# A helical minibinder against an archaeal PadR regulator

The target, a PadR family transcriptional regulator from Archaea, has this sequence: MSIISNMEIAILGLICEKPMHGYEIEKTIEDRNMRHWTEISLPSIYKILKKLEEKELIKSAIKLSKNNVAQKIYTATENGQTALKNSLIDILSNVEKTTWRIDLAIANLCFLNKQERQEALKKYIQSIDEAISVYESVERYFQEHNYPQSDHALATRPIMHLRTEKEWAKQFMEIGEKDE

The starting design, a minibinder of 65 residues, has this one: EEEEEEEEEESGFSRRAIPWLLISGLQHFESKGNFSKKAKKLFKAILDNADNPKVVKKFKKFLKQ

Folding the sequences together gives this model.
């Protein structure tokens, strides 16, 4: 029942797609820009592979490449597939605690006059609209190219959050116009 | 030497890689606190040419800045 780290989930997930040697794992991480999704550094990849093998979530074998170079190929074990599934279910089953930097500004609003507050919130709303526009273009791309619903969700979820934040900001500006 | 498969080594246009790349780009520019004019132009280019390896390479390079 152990929870594996985000870096372990990412690499284990790749190996669960198909058997991979270390070079192929490095290439896939680079091609997918996965360092952004997790904080995987290239030096840490092999440390993570060692940890996964120690936990018996993957296993390795030595195979010769086309050029007769000996390389380790990694495959996921049944325990590895189960650990991945359990980790993904746990992530999807639990709301994550979130802190927002804007809360710091709200808590200290007394240091801004009404005009400063209104101008900042107008810029805030404009920045939200700009972000929504780009997320929407990515969503249209996924729709036009028939990507699965899970890829769509990575755009639609942030859009819904941004729209809700915009509505809050508009209401908060209206309250400030009247009184407090 | 190294085990090389010709697929995707000089290209980032693999169909499976595209969603990862686009979303990572959105999150990158959102974390910077704005979508500059250059960032928006870069997104337009990648969305119009996601199967072009040269465009993908330029996009990835910009994200490293």
């Amino acid at each position: 029942m152990s929870i594996i780290s985000n870096m372990e989930i990412a690499i284990l997930g790749l190996i669960c797609e198909k058997p991979m040697h270390g070079y192929e794992i490095e290439k896939t991480i680079e091609d997918r820009n996965m360092r952004h999704w997790t904080e995987i550094s290239l030096p840490s990849i092999y440390k993570i592979l060692k940890k996964l093998e120690e936990k018996e979530l993957i296993k390795s074998a030595i195979k010769l490449s086309k050029n007769n170079v000996a390389q380790k190929i990694y495959t996921a074990t049944e325990n590895g597939q189960t650990a991945l599934k359990n980790s993904l279910i746990d992530i999807l089953s639990n709301v994550e605690k979130t802190t927002w930097r804007i809360d710091l500004a709200i808590a200290n609003l007394c240091f801004l006059n009404k005009q400063e507050r209104q101008e900042a919130l107008k810029k805030y709303i404009q920045s939200i609209d700009e972000a929504i526009s780009v997320y929407e273009s990515v969503e249209r791309y996924f729709q036009e190219h028939n990507y699965p619903q899970s890829d769509h969700a990575l755009a639609t979820r942030p859009i819904m959050h941004l729209r809700t934040e915009k509505e809050w900001a508009k209401q908060f500006m209206e309250i400030g116009e009247k009184d407090e | 030497e190294e085990e090389e498969e010709e697929e995707e080594e000089e290209s980032g246009f693999s169909r499976r890689a595209i969603p990862w790349l686009l979303i990572s780009g959105l999150q990158h520019f959102e974390s910077k606190g704005n979508f500059s004019k250059k960032a928006k132009k870069l997104f337009k280019a990648i969305l119009d040419n996601a199967d072009n390896p040269k465009v993908v390479k330029k996009f990835k390079k910009f994200l490293k800045q």

The site joins two regions of the target. One includes the charged D31 and R32 and the rings of H36 and W37. The other is a largely hydrophobic surface formed by V134, Y135, V138, Y141, F142 and Y147. The binder's second helix spans both, with further contacts from the following loop and the third and fourth helices.

All structures and outcomes here come from computational prediction, not from experiment. Each candidate alters the binder and is compared with the current lead, initially the starting design.

## The second helix and its surroundings

The first candidate is S11->Y + A17->E. Binder S11 has no stable contact, and A17 only grazes target D31 and R32. The pair is predicted to be harmless, and the lead stays. Y11 finds no partner, while the new glutamate forms a salt bridge with target R32 and the pose shifts. It also lies near the negative D31, so repulsion may cancel the attraction.

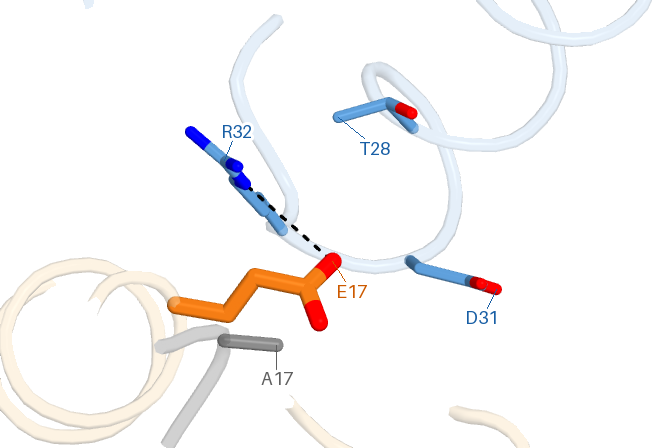
A17->E beside target T28, D31 and R32, with the old side chain in gray, the new one in orange and target residues in blue. Here and below, any dashes link polar atoms that lie close in one sampled model; only those that persist from model to model count as bonds in the text.

In L26->M + E30->R + F35->V, binder L26 starts against target V134, Y135 and V138, binder E30 hydrogen-bonds to Y135, and F35 rests on A131 and V134. The result is a predicted loss. Methionine still lies on the hydrophobic surface, but arginine gives up the hydrogen bond and valine has no lasting contact. Those missing interactions could explain the result, though the changes cannot be separated.

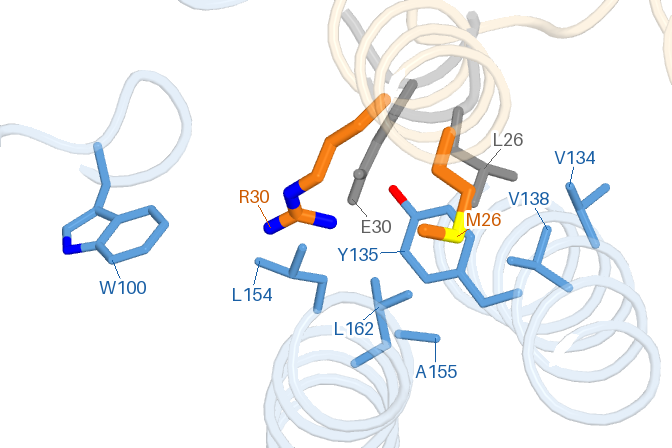
L26->M + E30->R among target W100, V134, Y135, V138, L154, A155 and L162.

Next, I18->F + F35->Y replaces a binder isoleucine touching target Y141 and the phenylalanine on A131 and V134. The candidate ranks level with the current lead and is set aside. F18 keeps the contact with target Y141, and Y35 keeps A131 but loses V134. The larger side chains appear to fit here without reaching anything new.

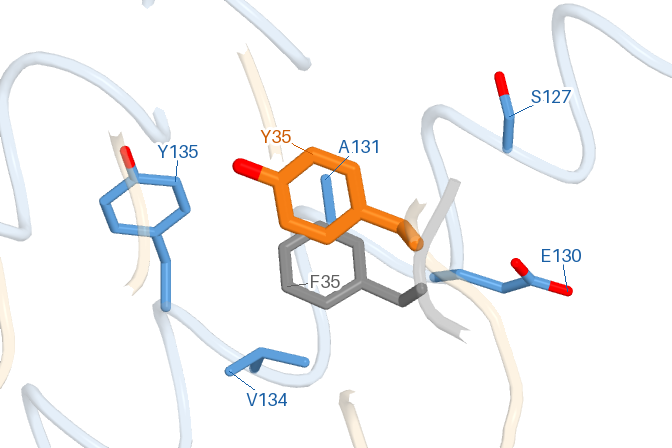
F35->Y with target S127, E130, A131, V134 and Y135.

E9->A + L21->F involves binder E9, which has no regular partner, and L21, which brushes target R32 and N33. It is predicted to impair binding. A9 stays free and F21 settles against target D31, while binder W20 loses its backbone hydrogen bond to target W37 and L26 leaves V138. The bulky ring may nudge the helix out of its seat.

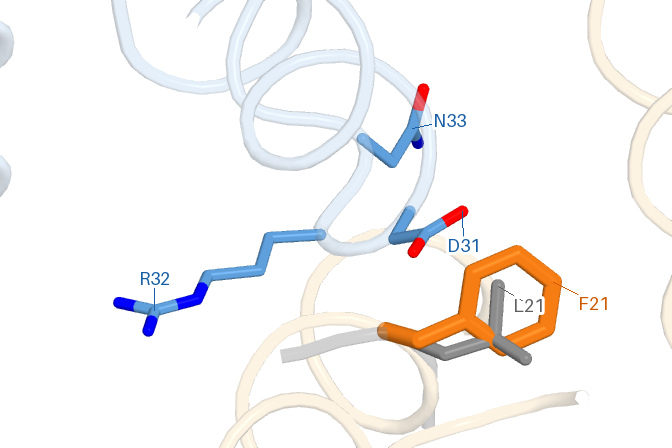
L21->F next to target D31, R32 and N33.

E4->K + L26->R puts positive charge in place of binder E4, which skims target K66, and L26, which covers V134, Y135 and V138. The predicted loss is large, and the complex cannot be modelled with confidence. There are no reliable contacts to interpret, but burying arginine against hydrophobic residues is generally costly, making it the likelier cause.

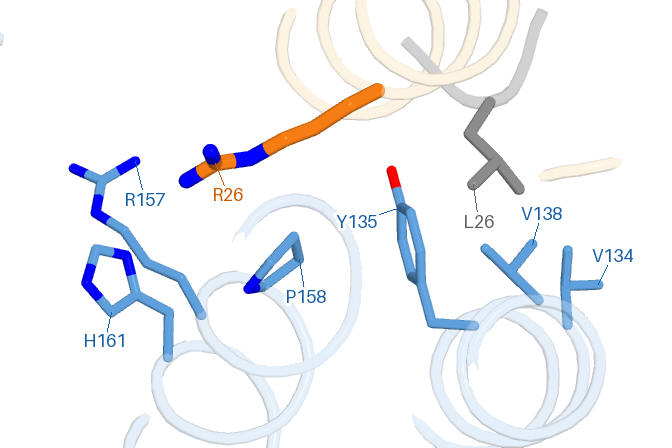
L26->R with target V134, Y135, V138, R157, P158 and H161.

## The flanking helices and the central face

In E3->K + E8->I + L47->V, binder E3 initially touches target H21, E8 just reaches K27, and L47 spans S137, V138 and Y141. The ranking is essentially unchanged, so the lead stands. Neither K3 nor I8 holds a contact, and V47 retains only target Y141. The lost contacts seem dispensable, or are offset by new ones such as binder L22 against target F142.

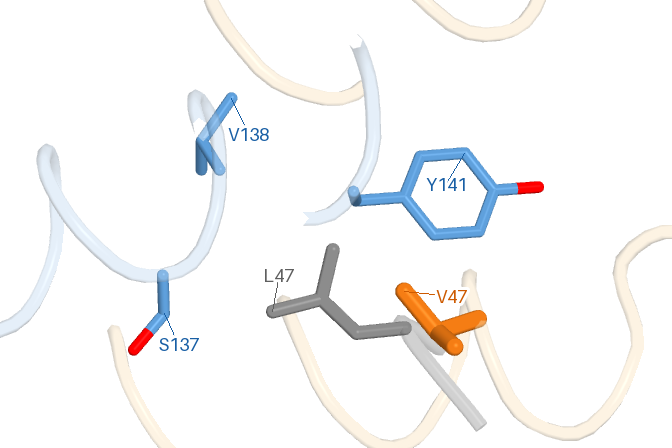
L47->V beside target S137, V138 and Y141.

L26->A + K60->Q alters the leucine on target V134, Y135 and V138, along with a binder lysine that forms a salt bridge and a backbone hydrogen bond with target D31. This candidate ranks higher and becomes the current lead. A26 touches only target Y135, and Q60 hydrogen-bonds to the backbone of target E30 and D31. Binder F13 now reaches target D31, although binder K40 loses its salt bridge to E130. A small residue at 26 may let the helix sit more comfortably, consistent with the methionine and arginine results, but the glutamine could equally be responsible.

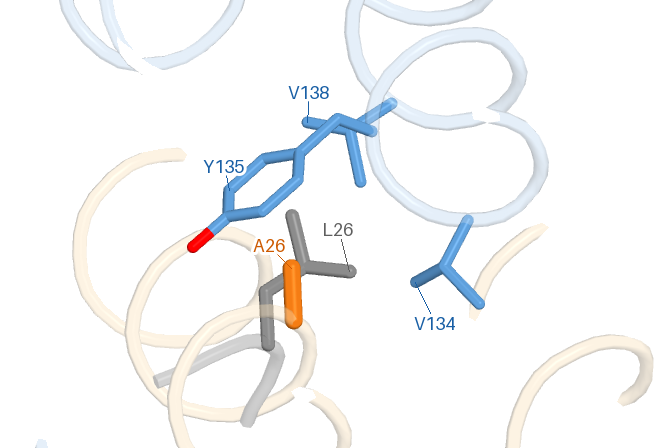
L26->A facing target V134, Y135 and V138.

Then comes E10->L + P19->G + L21->I. Binder E10 is unengaged, P19 lies against target F142, Y147 and D151, and L21 lightly touches D31, R32 and N33. Together the changes give a predicted gain and are carried forward into a new lead. L10 grazes target K27, G19 keeps only faint contact with F142 and Y147, and I21 sits firmly on D31 and R32. Isoleucine may fit this edge better, and removing proline may relax the helix, but neither effect is isolated.

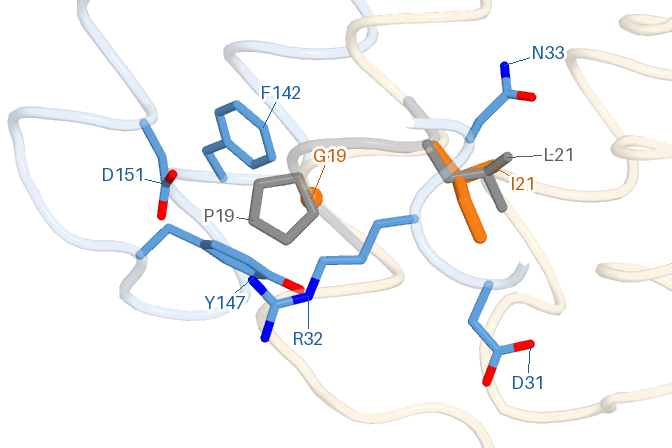
P19->G + L21->I with target D31, R32, N33, F142, Y147 and D151.

## The charged edge and the hydrophobic surface

A17->D + F35->Y changes the binder alanine at the fringe of target D31 and R32 and the phenylalanine now resting on E130, A131 and V134. The candidate ranks far lower. D17 makes a salt bridge with target R32, but the pose shifts and Y35 leaves its patch to hydrogen-bond with target N33. Since tyrosine was tolerated earlier, the harm probably depends on the combination or on the altered lead.

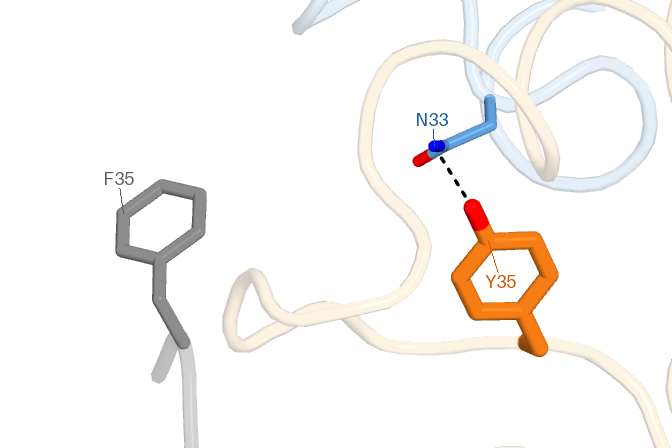
F35->Y near target N33, with the old binder laid onto the new pose.

In L22->Y + F29->Q, the outgoing binder leucine contacts target V138 and Y141, and the phenylalanine contacts V134. The pair is predicted to be very harmful, and no dependable pose emerges. Tyrosine may be too large for its place, and glutamine too polar to cover a valine.

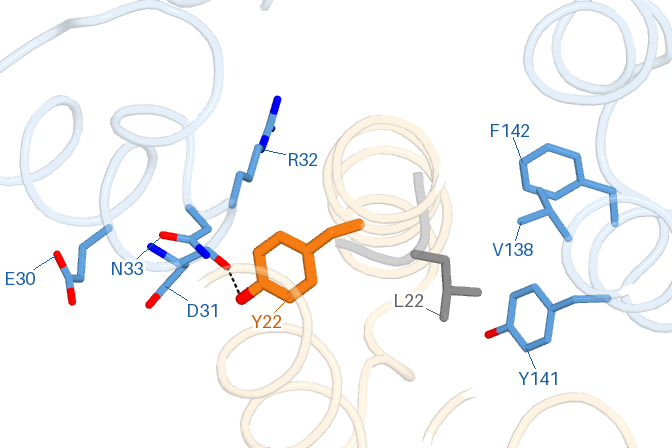
L22->Y with target E30, D31, R32, N33, V138, Y141 and F142.

E3->D + E7->D + G19->A replaces binder glutamates that have no stable contacts in this lead, and the glycine close to target F142 and Y147. Predicted binding hardly moves, and G19 is kept. The aspartates remain unengaged, while alanine rests against both target rings. There is evidently room for a methyl group, though filling it brings no apparent benefit.

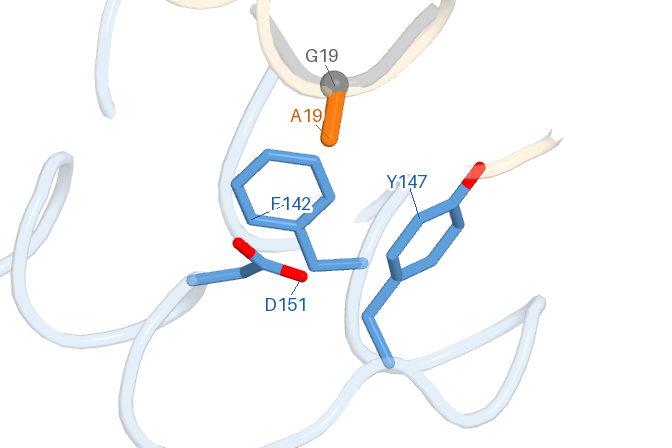
G19->A beside target F142, Y147 and D151.

L22->I + F29->W returns to the binder leucine on target V138 and Y141 and the phenylalanine on V134. It brings a large predicted loss. Both new residues keep the same partners, so their own contacts do not explain it. Nearby, binder I23 loses target V138 and F142, suggesting that altered branching or a larger ring disturbs the neighboring fit. Positions 22 and 29 change together in both candidates, so either could be the sensitive one.

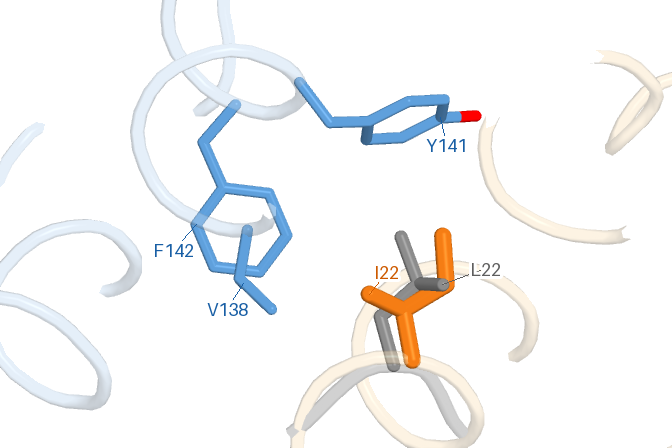
L22->I against target V138, Y141 and F142.

## The N-terminus and the rim of the site

Binder E2 and E5, replaced in E2->A + E5->H, make no persistent contact with the target. The changes are predicted to be neutral and are not retained. The new residues also stay clear, which probably explains the indifference, although binder Q27 loses its hydrogen bond to target H36.

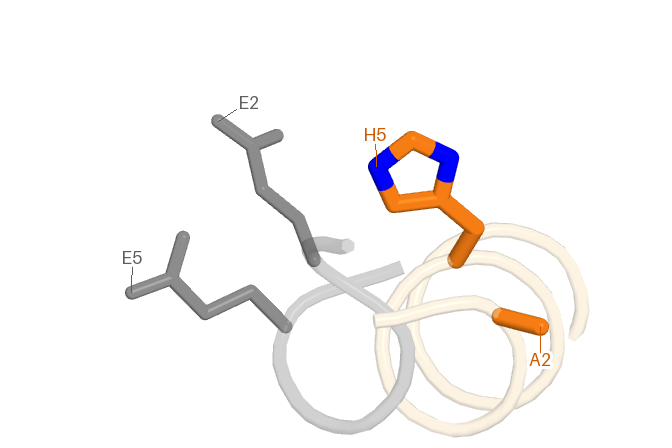
E2->A + E5->H, with the old binder laid onto the new pose and no target residue close enough to draw.

A17->D + F43->L combines a change at the binder alanine near target D31 and R32 with one at the phenylalanine on V134 and V138. It ranks alongside the current lead, which remains in place. D17 again pairs with target R32, and L43 keeps only V134. Aspartate at 17 is therefore not necessarily harmful, and a smaller hydrophobic residue seems adequate at 43.

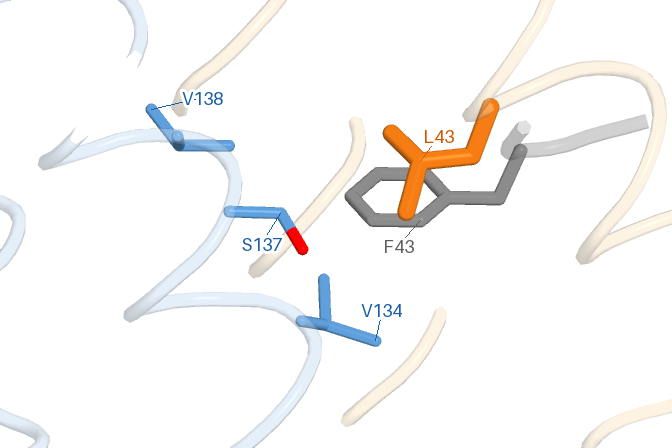
F43->L with target V134, S137 and V138.

In A17->D + Q27->D + F35->Y, binder A17 starts near target D31 and R32, Q27 hydrogen-bonds to H36, and F35 covers E130, A131 and V134. The set is predicted to impair binding. The pose shifts, D17 bridges to target R32, D27 hydrogen-bonds to Y135 instead of H36, and Y35 retains only E130. The loss is milder than with A17->D + F35->Y alone, so D27 may partly compensate for an unfavorable pairing.

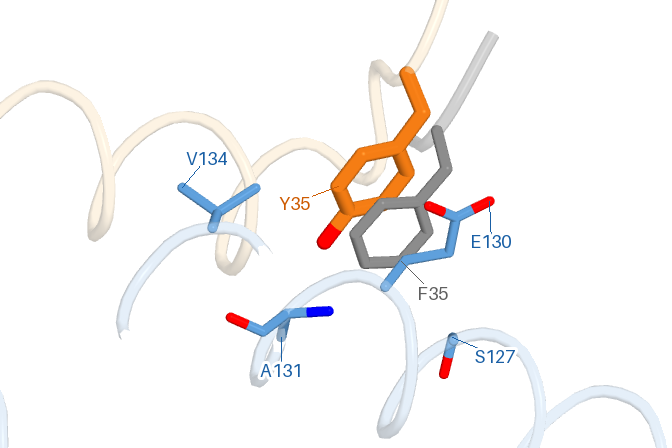
F35->Y alongside target S127, E130, A131 and V134.

R16->D + E30->V replaces binder R16, which forms a salt bridge with target E17 and lies against the like-charged R32, and binder E30, which touches target A131 and hydrogen-bonds to Y135. The candidate ranks lower. D16 has no stable partner, and V30 keeps the nonpolar contacts but cannot make the hydrogen bond. Either lost polar interaction could matter, and the earlier arginine at 30 also removed that bond in a lower-ranking candidate.

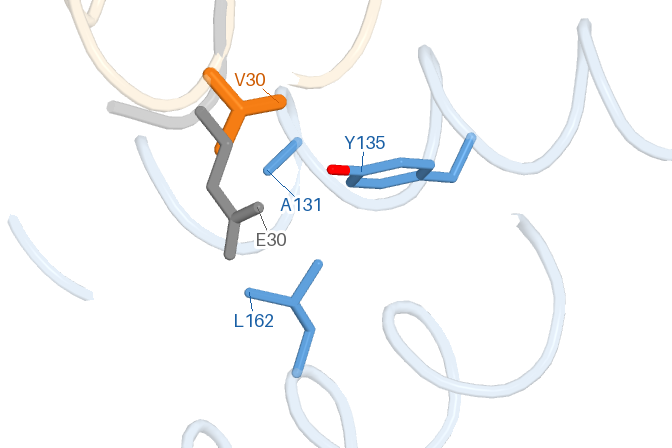
E30->V with target A131, Y135 and L162.

## The assembled interface

The best design overall carries E10->L + P19->G + L21->I + L26->A + K60->Q. It ranks far higher than the starting design, and its interface is predicted with confidence.

Its sequence is: EEEEEEEEELSGFSRRAIGWILISGAQHFESKGNFSKKAKKLFKAILDNADNPKVVKKFQKFLKQ

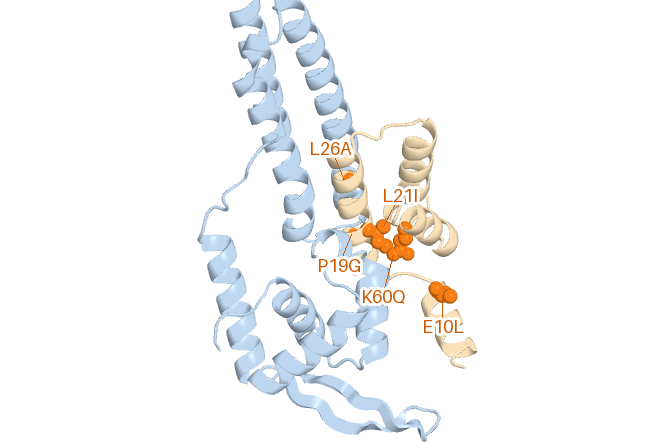
The final complex, with the target in pale blue, the binder in pale orange and side chains that differ from the start as orange spheres.

The predictions favor a closely fitted hydrophobic face on the binder's second helix. They support keeping L22 on target V138 and Y141 together with F29 on V134, a small residue at 26 opposite Y135, and glycine or alanine at 19 beside F142 and Y147. Isoleucine is the favored option at 21, against target D31 and R32. Binder W20 and I23 contact target W37 and its neighbors, and R15 bonds to the backbone at H145, N146 and Y147, but these positions are never varied.

Around that face, the predictions favor binder R16 near target E17, binder E30 bonded to Y135, F35 over A131 and V134, and Q60 against the backbone of target E30 and D31. Binder positions 18, 43 and 47 tolerate the hydrophobic alternatives tried, and the acidic N-terminus appears to contribute little. Since every candidate combines changes, these preferences remain inferences.

The modelled outcomes argue against a long or charged side chain at binder position 26, a bulky ring at 21, reshaping 22 and 29 together, and pairing D17 with Y35. An added salt bridge to target R32 never comes with a predicted gain, so fit appears to matter more at this site than extra charge pairing.